# Redesigning a nanobody against a Magnetospirillum cation transporter

The target is a cation transporter from Magnetospirillum, possibly a single domain of it: MDKVAALEVRHRISLAGSAEIAAAALAGLPGLVQVEGRGQRLDLAYDLRLVNLDSILTVVRLAGIQPKTSMLARLHRAWIRFTDDNALSSATDPGHGCCSRPPKGR

The starting nanobody, numbered sequentially rather than by an antibody scheme, is: EVQLVESGGGLVQPGGSLRLSCAASDYTSSILGMGWYRQAPGKGREFVAAIFFNGLTRYADSVKGRFTISRDNSKNTVYLQMNSLRAEDTAVYYCAAITRRNPSSLYWGQGTQVTVSS

This is the structural model for those sequences.
Amino acid sequence: MDKVAALEVRHRISLAGSAEIAAAALAGLPGLVQVEGRGQRLDLAYDLRLVNLDSILTVVRLAGIQPKTSMLARLHRAWIRFTDDNALSSATDPGHGCCSRPPKGR
Amino acid sequence: EVQLVESGGGLVQPGGSLRLSCAASDYTSSILGMGWYRQAPGKGREFVAAIFFNGLTRYADSVKGRFTISRDNSKNTVYLQMNSLRAEDTAVYYCAAITRRNPSSLYWGQGTQVTVSS
């Protein structure tokens, strides 16, 4: 009962600005379990049930800090979104890949 | 949906002051942060200042000590007091906000022109 009920994922994001300032802007955001910034590296732990990467990056952008724009950094964030989506789907639908998942909302 | 309405722009001499306001039209949703960006001709949008739900304020280095961001929680309104204005502050100033309802998107105002000219 005191165990982790959250769907926690951990990722590192490269920024084009101070990760310390980004972490300060994110402090206390609902769903953000841990945040640490060092230089241009932002380390995140967050509960997928409450928050996602795009919400976190929106706060960072409002603080005047952009994620890195290199192709590799964009691909890495796309991969994070993909794996986060898979983790959330697996946690909310315990059925497995041998069975087609039904379309949502029917 | 939240709509943001900027006001307070205008023409001012160097060394002068202006106070920009940005009001959120739908404030039943919590505002996670509000801020100001600006865009000079031929440049991209540049961060100016922001104020967050946790009380953090943030300023671009170019405006520190001259600009002050503040928020009136009762009105879901943010203000940017701009003092000691310089020609380089000339730009269209845009309000931006993040709501708790739609935290993956920035909402943007239409912008208000600030011109600093002798």

All structures and binding changes here are computational predictions, and none is confirmed by measurement.

## Round 1: F53L+L106F

The binder's F53, in CDR2, lies against target loop residues G28 and L29, while its L106, in CDR3, rests on the target's helical T58 and L62. With both replaced, binding is expected to decrease relative to the starting design, which remains our reference. F106 adds contact with target R61, but L53 only grazes target P30, and binder N54 loses a hydrogen bond to target A25. Either replacement could be responsible.

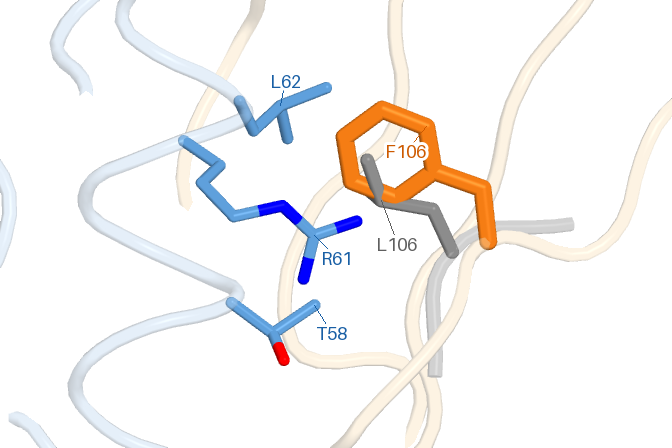
L106F beside target T58, R61 and L62, with the old side chain gray, the new one orange and target residues blue. In every panel, a dashed line is a polar contact in that particular model; a bond that most other predictions lack is treated as absent in the text.

## Round 2: F52Y+S104H

F52 of CDR2 covers target A25, V59, L62 and A63. S104 of CDR3 touches target D54 and hydrogen-bonds to target N52, S55 and, through its backbone, T58. The variant is predicted to be a weaker binder than the reference. Y52 keeps the packing and adds hydrogen bonds to the target backbone at V59 and A63, while H104 retains only the T58 bond. Burying a hydroxyl or fitting a histidine may be costly, but the pair cannot be separated.

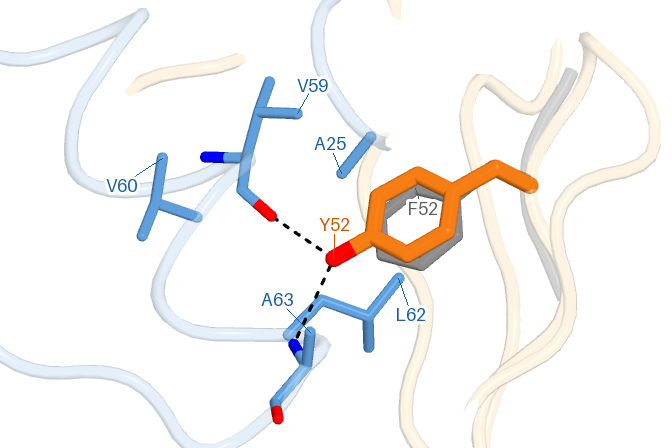
F52Y with target A25, V59, V60, L62 and A63.

## Round 3: G33W

G33, in the binder's CDR1, only just reaches target L62. Tryptophan here is predicted to make the binder stick far less tightly. No reliable bound arrangement emerges, so I can only infer that the large ring has no room.

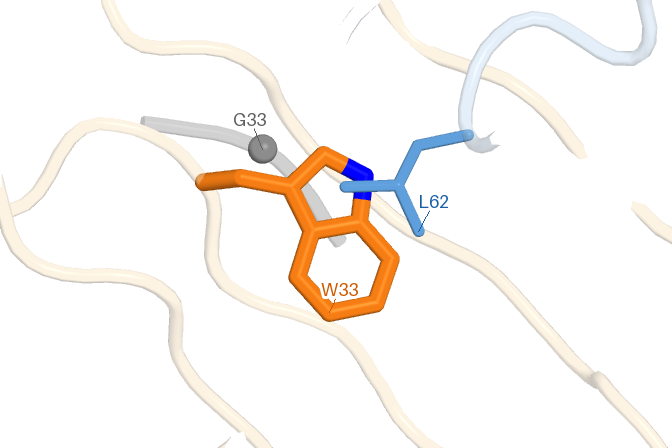
G33W near target L62.

## Round 4: S104A

Alanine removes the hydroxyl from binder S104, which bonds to target N52 and S55. The variant roughly ties on predicted affinity, and the reference keeps serine. A104 loses both bonds but still touches target D54 and holds the backbone bond to T58. The hydroxyl's bonds seem worth little, perhaps because water serves equally well.

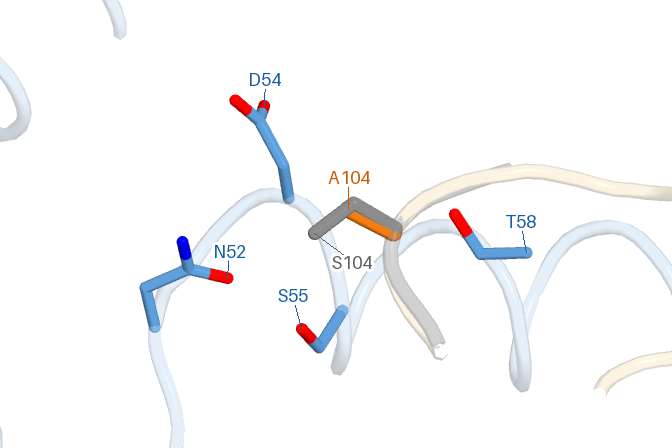
S104A with target N52, D54, S55 and T58.

## Round 5: A50K+P103H

A50 of CDR2 sits against target L62, and P103 of CDR3 against target S55. The computed outcome is a large loss of binding. The complex cannot be placed with confidence. A long, charged lysine beside a leucine is a plausible culprit, though losing proline could also loosen CDR3.

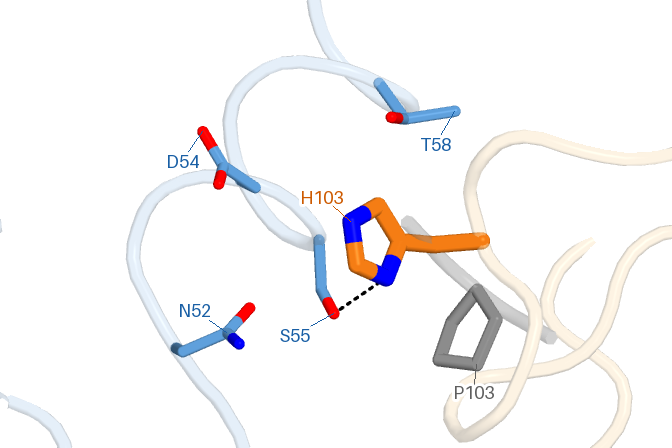
P103H with target N52, D54, S55 and T58.

## Round 6: G35L+I98L

The binder's G35, in CDR1, brushes target L62, while I98 in CDR3 contacts target T58, V59 and L62. After these replacements, binding is expected to fall far below the reference. Again there is no trustworthy model of the complex. I suspect crowding where glycine becomes leucine, although reshaping residue 98 may contribute.

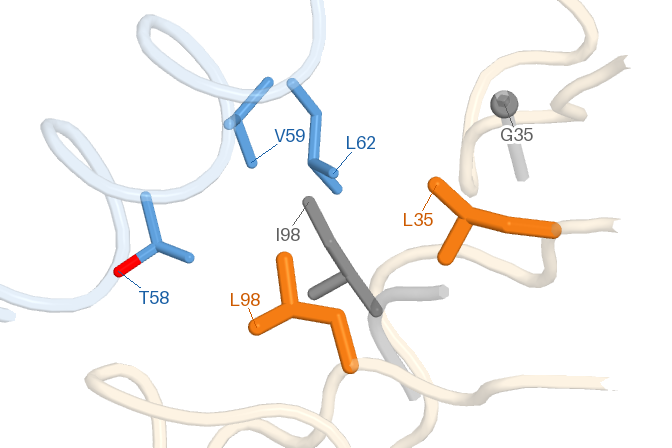
I98L and G35L with target T58, V59 and L62.

## Round 7: N54L+L56V

In CDR2, N54 hydrogen-bonds to the target backbone at A24, A25 and A27, where a helix gives way to a loop, and L56 lies on target A24 and A25. Set against the reference, this variant is a weaker binder in the model. L54 touches target A27 and G28 but cannot supply those bonds, and V56 reaches only A24. Both the lost bonds and the reduced coverage may matter.

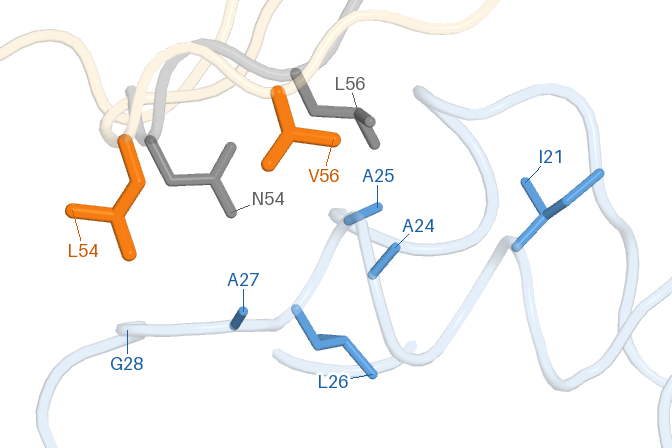
N54L and L56V with target I21 and A24 through G28.

## Round 8: L106V

This replacement shortens binder L106, which spans target T58 and L62. Put simply, the binder is predicted to hold the target less tightly. V106 scarcely reaches T58, and binder N54 loses its bond to target A25. Valine is probably too short to cover this helix face.

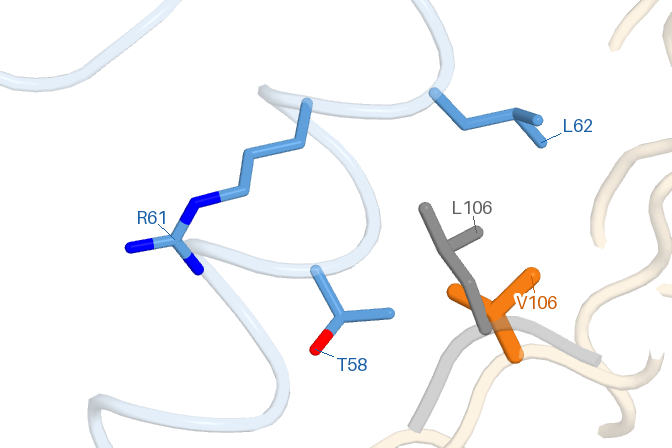
L106V with target T58, R61 and L62.

## Round 9: A96K

A96, at the base of the binder's CDR3, has only glancing contact with target L62. The lysine variant loses heavily on predicted affinity. K96 finds no stable partner on the target, and binder L106 comes off L62. The bulky, charged side chain likely disrupts the packing around that leucine.

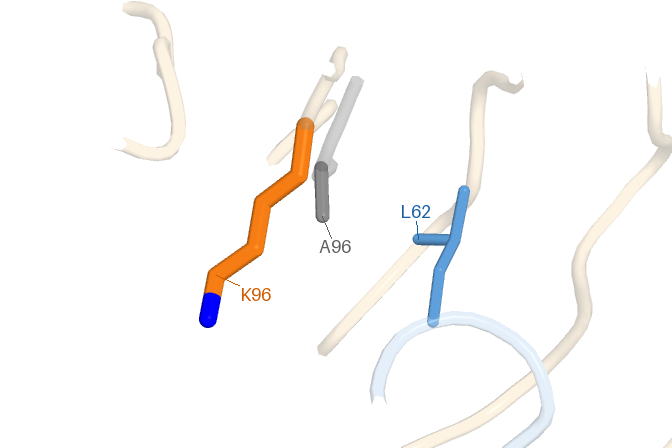
A96K near target L62.

## Round 10: I98V+L106E

Binder I98 and L106 both contact target T58 and L62, with I98 also reaching V59. The modelled outcome is a loss of binding. V98 keeps all three partners, while E106 forms a salt bridge with target R61 but leaves L62. Nearby, binder S105 gains contact with target S55 and T58 as P103 leaves S55. An exposed salt bridge may not repay the cost of bringing charge beside a nonpolar patch.

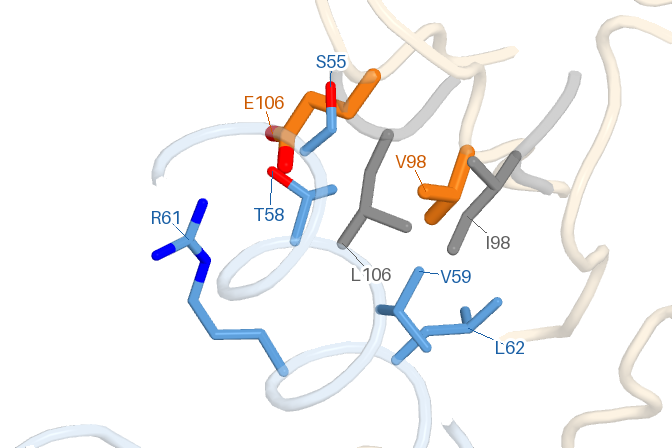
I98V and L106E with target S55, T58, V59, R61 and L62.

## Round 11: L106Y

Tyrosine now replaces binder L106 over target T58 and L62. Binding is expected to drop sharply relative to the reference. Y106 keeps both contacts and adds hydrogen bonds to the target backbone at R61 and L62, so the contacts do not explain the result. A rigid ring may simply fit poorly.

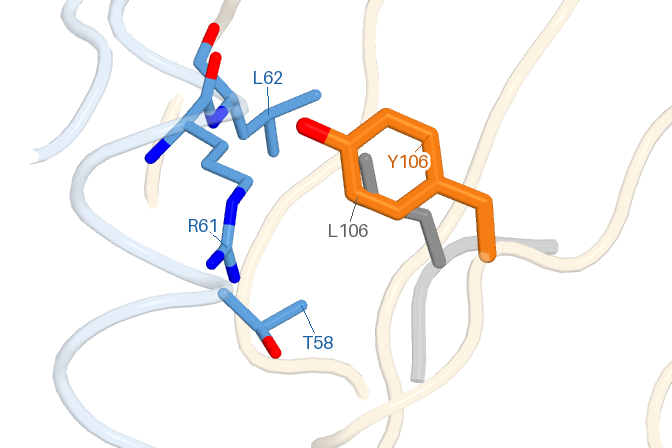
L106Y with target T58, R61 and L62.

## Round 12: R58N+L106M

R58 of CDR2 touches target I21 and A63 and hydrogen-bonds to the A63 backbone; binder L106 lies on target T58 and L62. The variant is a stronger predicted binder and becomes the reference. N58 keeps the I21 contact and the hydrogen bond, while M106 extends its coverage to target R61. Binder P103 gains target L29 and S104 gains S55, although F53 lifts off the target loop. Flexible methionine may follow the helix better, and asparagine makes the same bond without a charge, but neither can take sole credit.

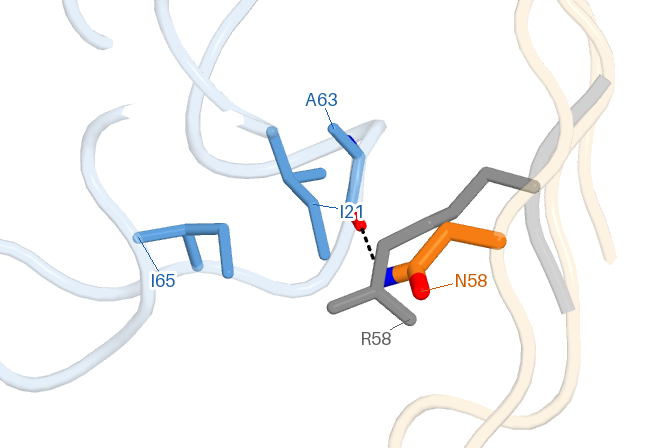
R58N with target I21, A63 and I65.

## Round 13: S105R+M106I

In CDR3, S105 skims target T58, and the new M106 contacts target T58, R61 and L62. The variant is predicted to stick about as tightly as the reference, which stands. R105 remains peripheral and I106 touches only T58. The lost contacts do not explain a tie; either they are dispensable or arginine somehow compensates.

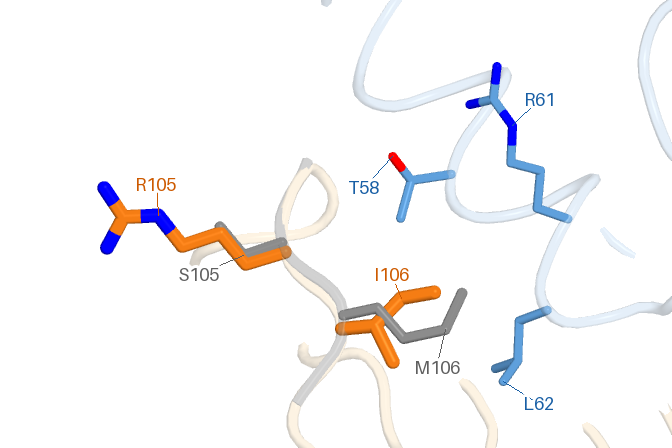
M106I and S105R with target T58, R61 and L62.

## Round 14: S105M

Binder S105, with its faint contact to target T58, is replaced alone. The variant essentially ties on computed affinity and is not kept. M105 engages no more than serine does, which suggests that this side chain points away from the target.

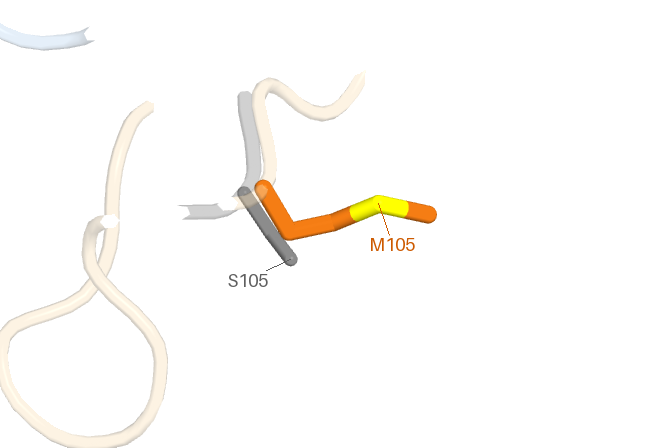
S105M, with no target residue near enough to draw.

## Round 15: A50I+L56I

In the current reference, binder A50 lightly touches target L62 and A63, and L56 covers target A24 and A25. The predicted outcome is a large loss of binding. I50 presses on L62 and A63, but binder F52 loses L62, and I56 reaches only A24. Extra bulk at 50 may displace F52, in keeping with the lysine variant of round 5, though the change at 56 could share the blame.

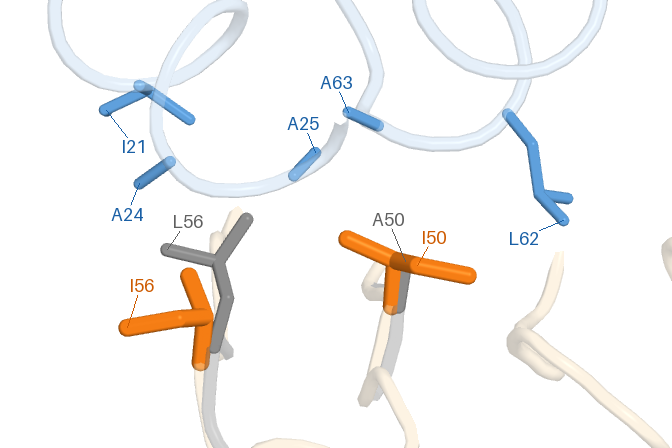
L56I and A50I with target I21, A24, A25, L62 and A63.

## Round 16: L56F

Phenylalanine takes the place of binder L56 on target A24 and A25. Binding is expected to increase, and this variant becomes the reference. F56 keeps both alanines and also reaches target I21. Binder F53 returns to target G28 and L29, and L32 joins it on L29, while P103 and S104 give up their round 12 gains. The small alanines probably leave a flat surface that a ring covers better than leucine, valine or isoleucine.

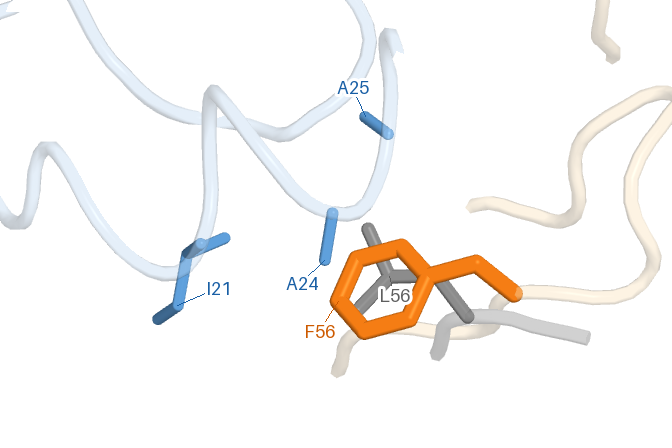
L56F with target I21, A24 and A25.

## Round 17: I98V

Binder I98, on target T58, V59 and L62, is shortened by one carbon. The variant is predicted to be a roughly equivalent binder, so isoleucine stays. V98 loses V59 but holds T58 and L62, which appears sufficient. This also points to L106E as the likelier problem in round 10, though the background differs.

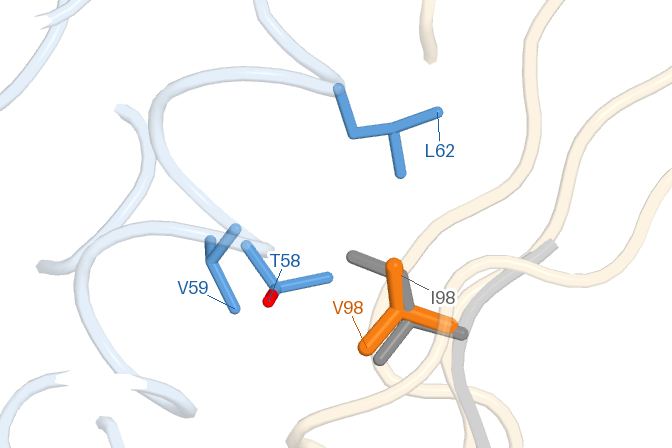
I98V with target T58, V59 and L62.

## Round 18: S105Y

Tyrosine replaces binder S105 at the fringe of target T58. In the model, the binder sticks much as before, and the reference is unchanged. Y105 hardly touches T58, again suggesting that this position faces solvent.

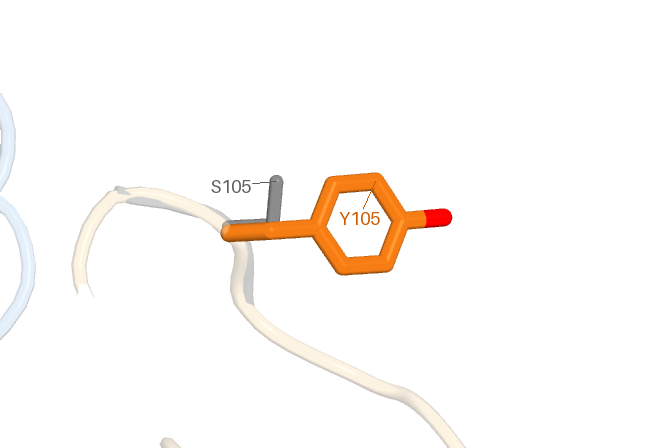
S105Y, with no target residue within drawing range.

## Round 19: M34I+S105Y

The binder's M34, in CDR1, has marginal contact with target L62, as its S105 does with target T58. The variant about ties on predicted affinity and is not adopted. Both new side chains stay just as marginal. Residue 34 usually points into the nanobody core, which may explain why a nonpolar exchange matters so little.

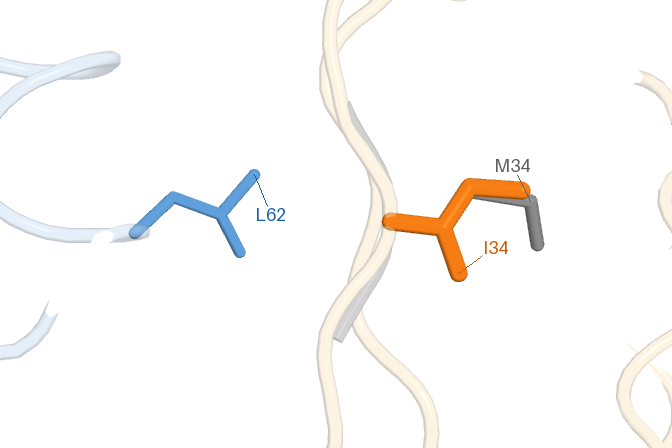
M34I near target L62.

## What this target wants

The best design is the round 16 reference, carrying L56F+R58N+L106M. Its interface is modelled with confidence, and it is predicted to bind far better than the start.

Its sequence is: EVQLVESGGGLVQPGGSLRLSCAASDYTSSILGMGWYRQAPGKGREFVAAIFFNGFTNYADSVKGRFTISRDNSKNTVYLQMNSLRAEDTAVYYCAAITRRNPSSMYWGQGTQVTVSS

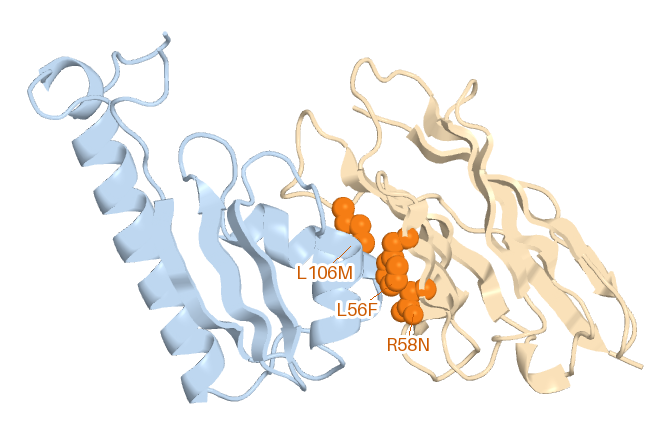
The final complex, with the target pale blue, the binder pale orange and the changed side chains as orange spheres.

The predictions favor close nonpolar coverage of two target helices. Binder F52 bridges them at A25, V59, L62 and A63, and an aromatic ring at 56 covers target I21, A24 and A25, the only gain traced to a single replacement. Along the target's T58 to L62 stretch, they favor isoleucine or valine at binder position 98 and a medium-sized nonpolar side chain such as methionine at 106, rather than valine, glutamate or tyrosine.

The favored design also bonds to the target's backbone, through binder N54 at A24, A25 and A27, N58 at A63, and framework Y37 at R61. Framework F47 covers target A63 and G64, although neither framework residue is varied here. Binder position 104 can do without its hydroxyl, and 105 tolerates very different side chains.

Above all, the predictions argue against bulk or charge around target L62. Every variant that enlarges binder G33, G35, A50 or A96 is predicted to bind far less well, though 35 and 50 change only alongside other positions. A small residue that hardly touches the target may be what lets its neighbors fit.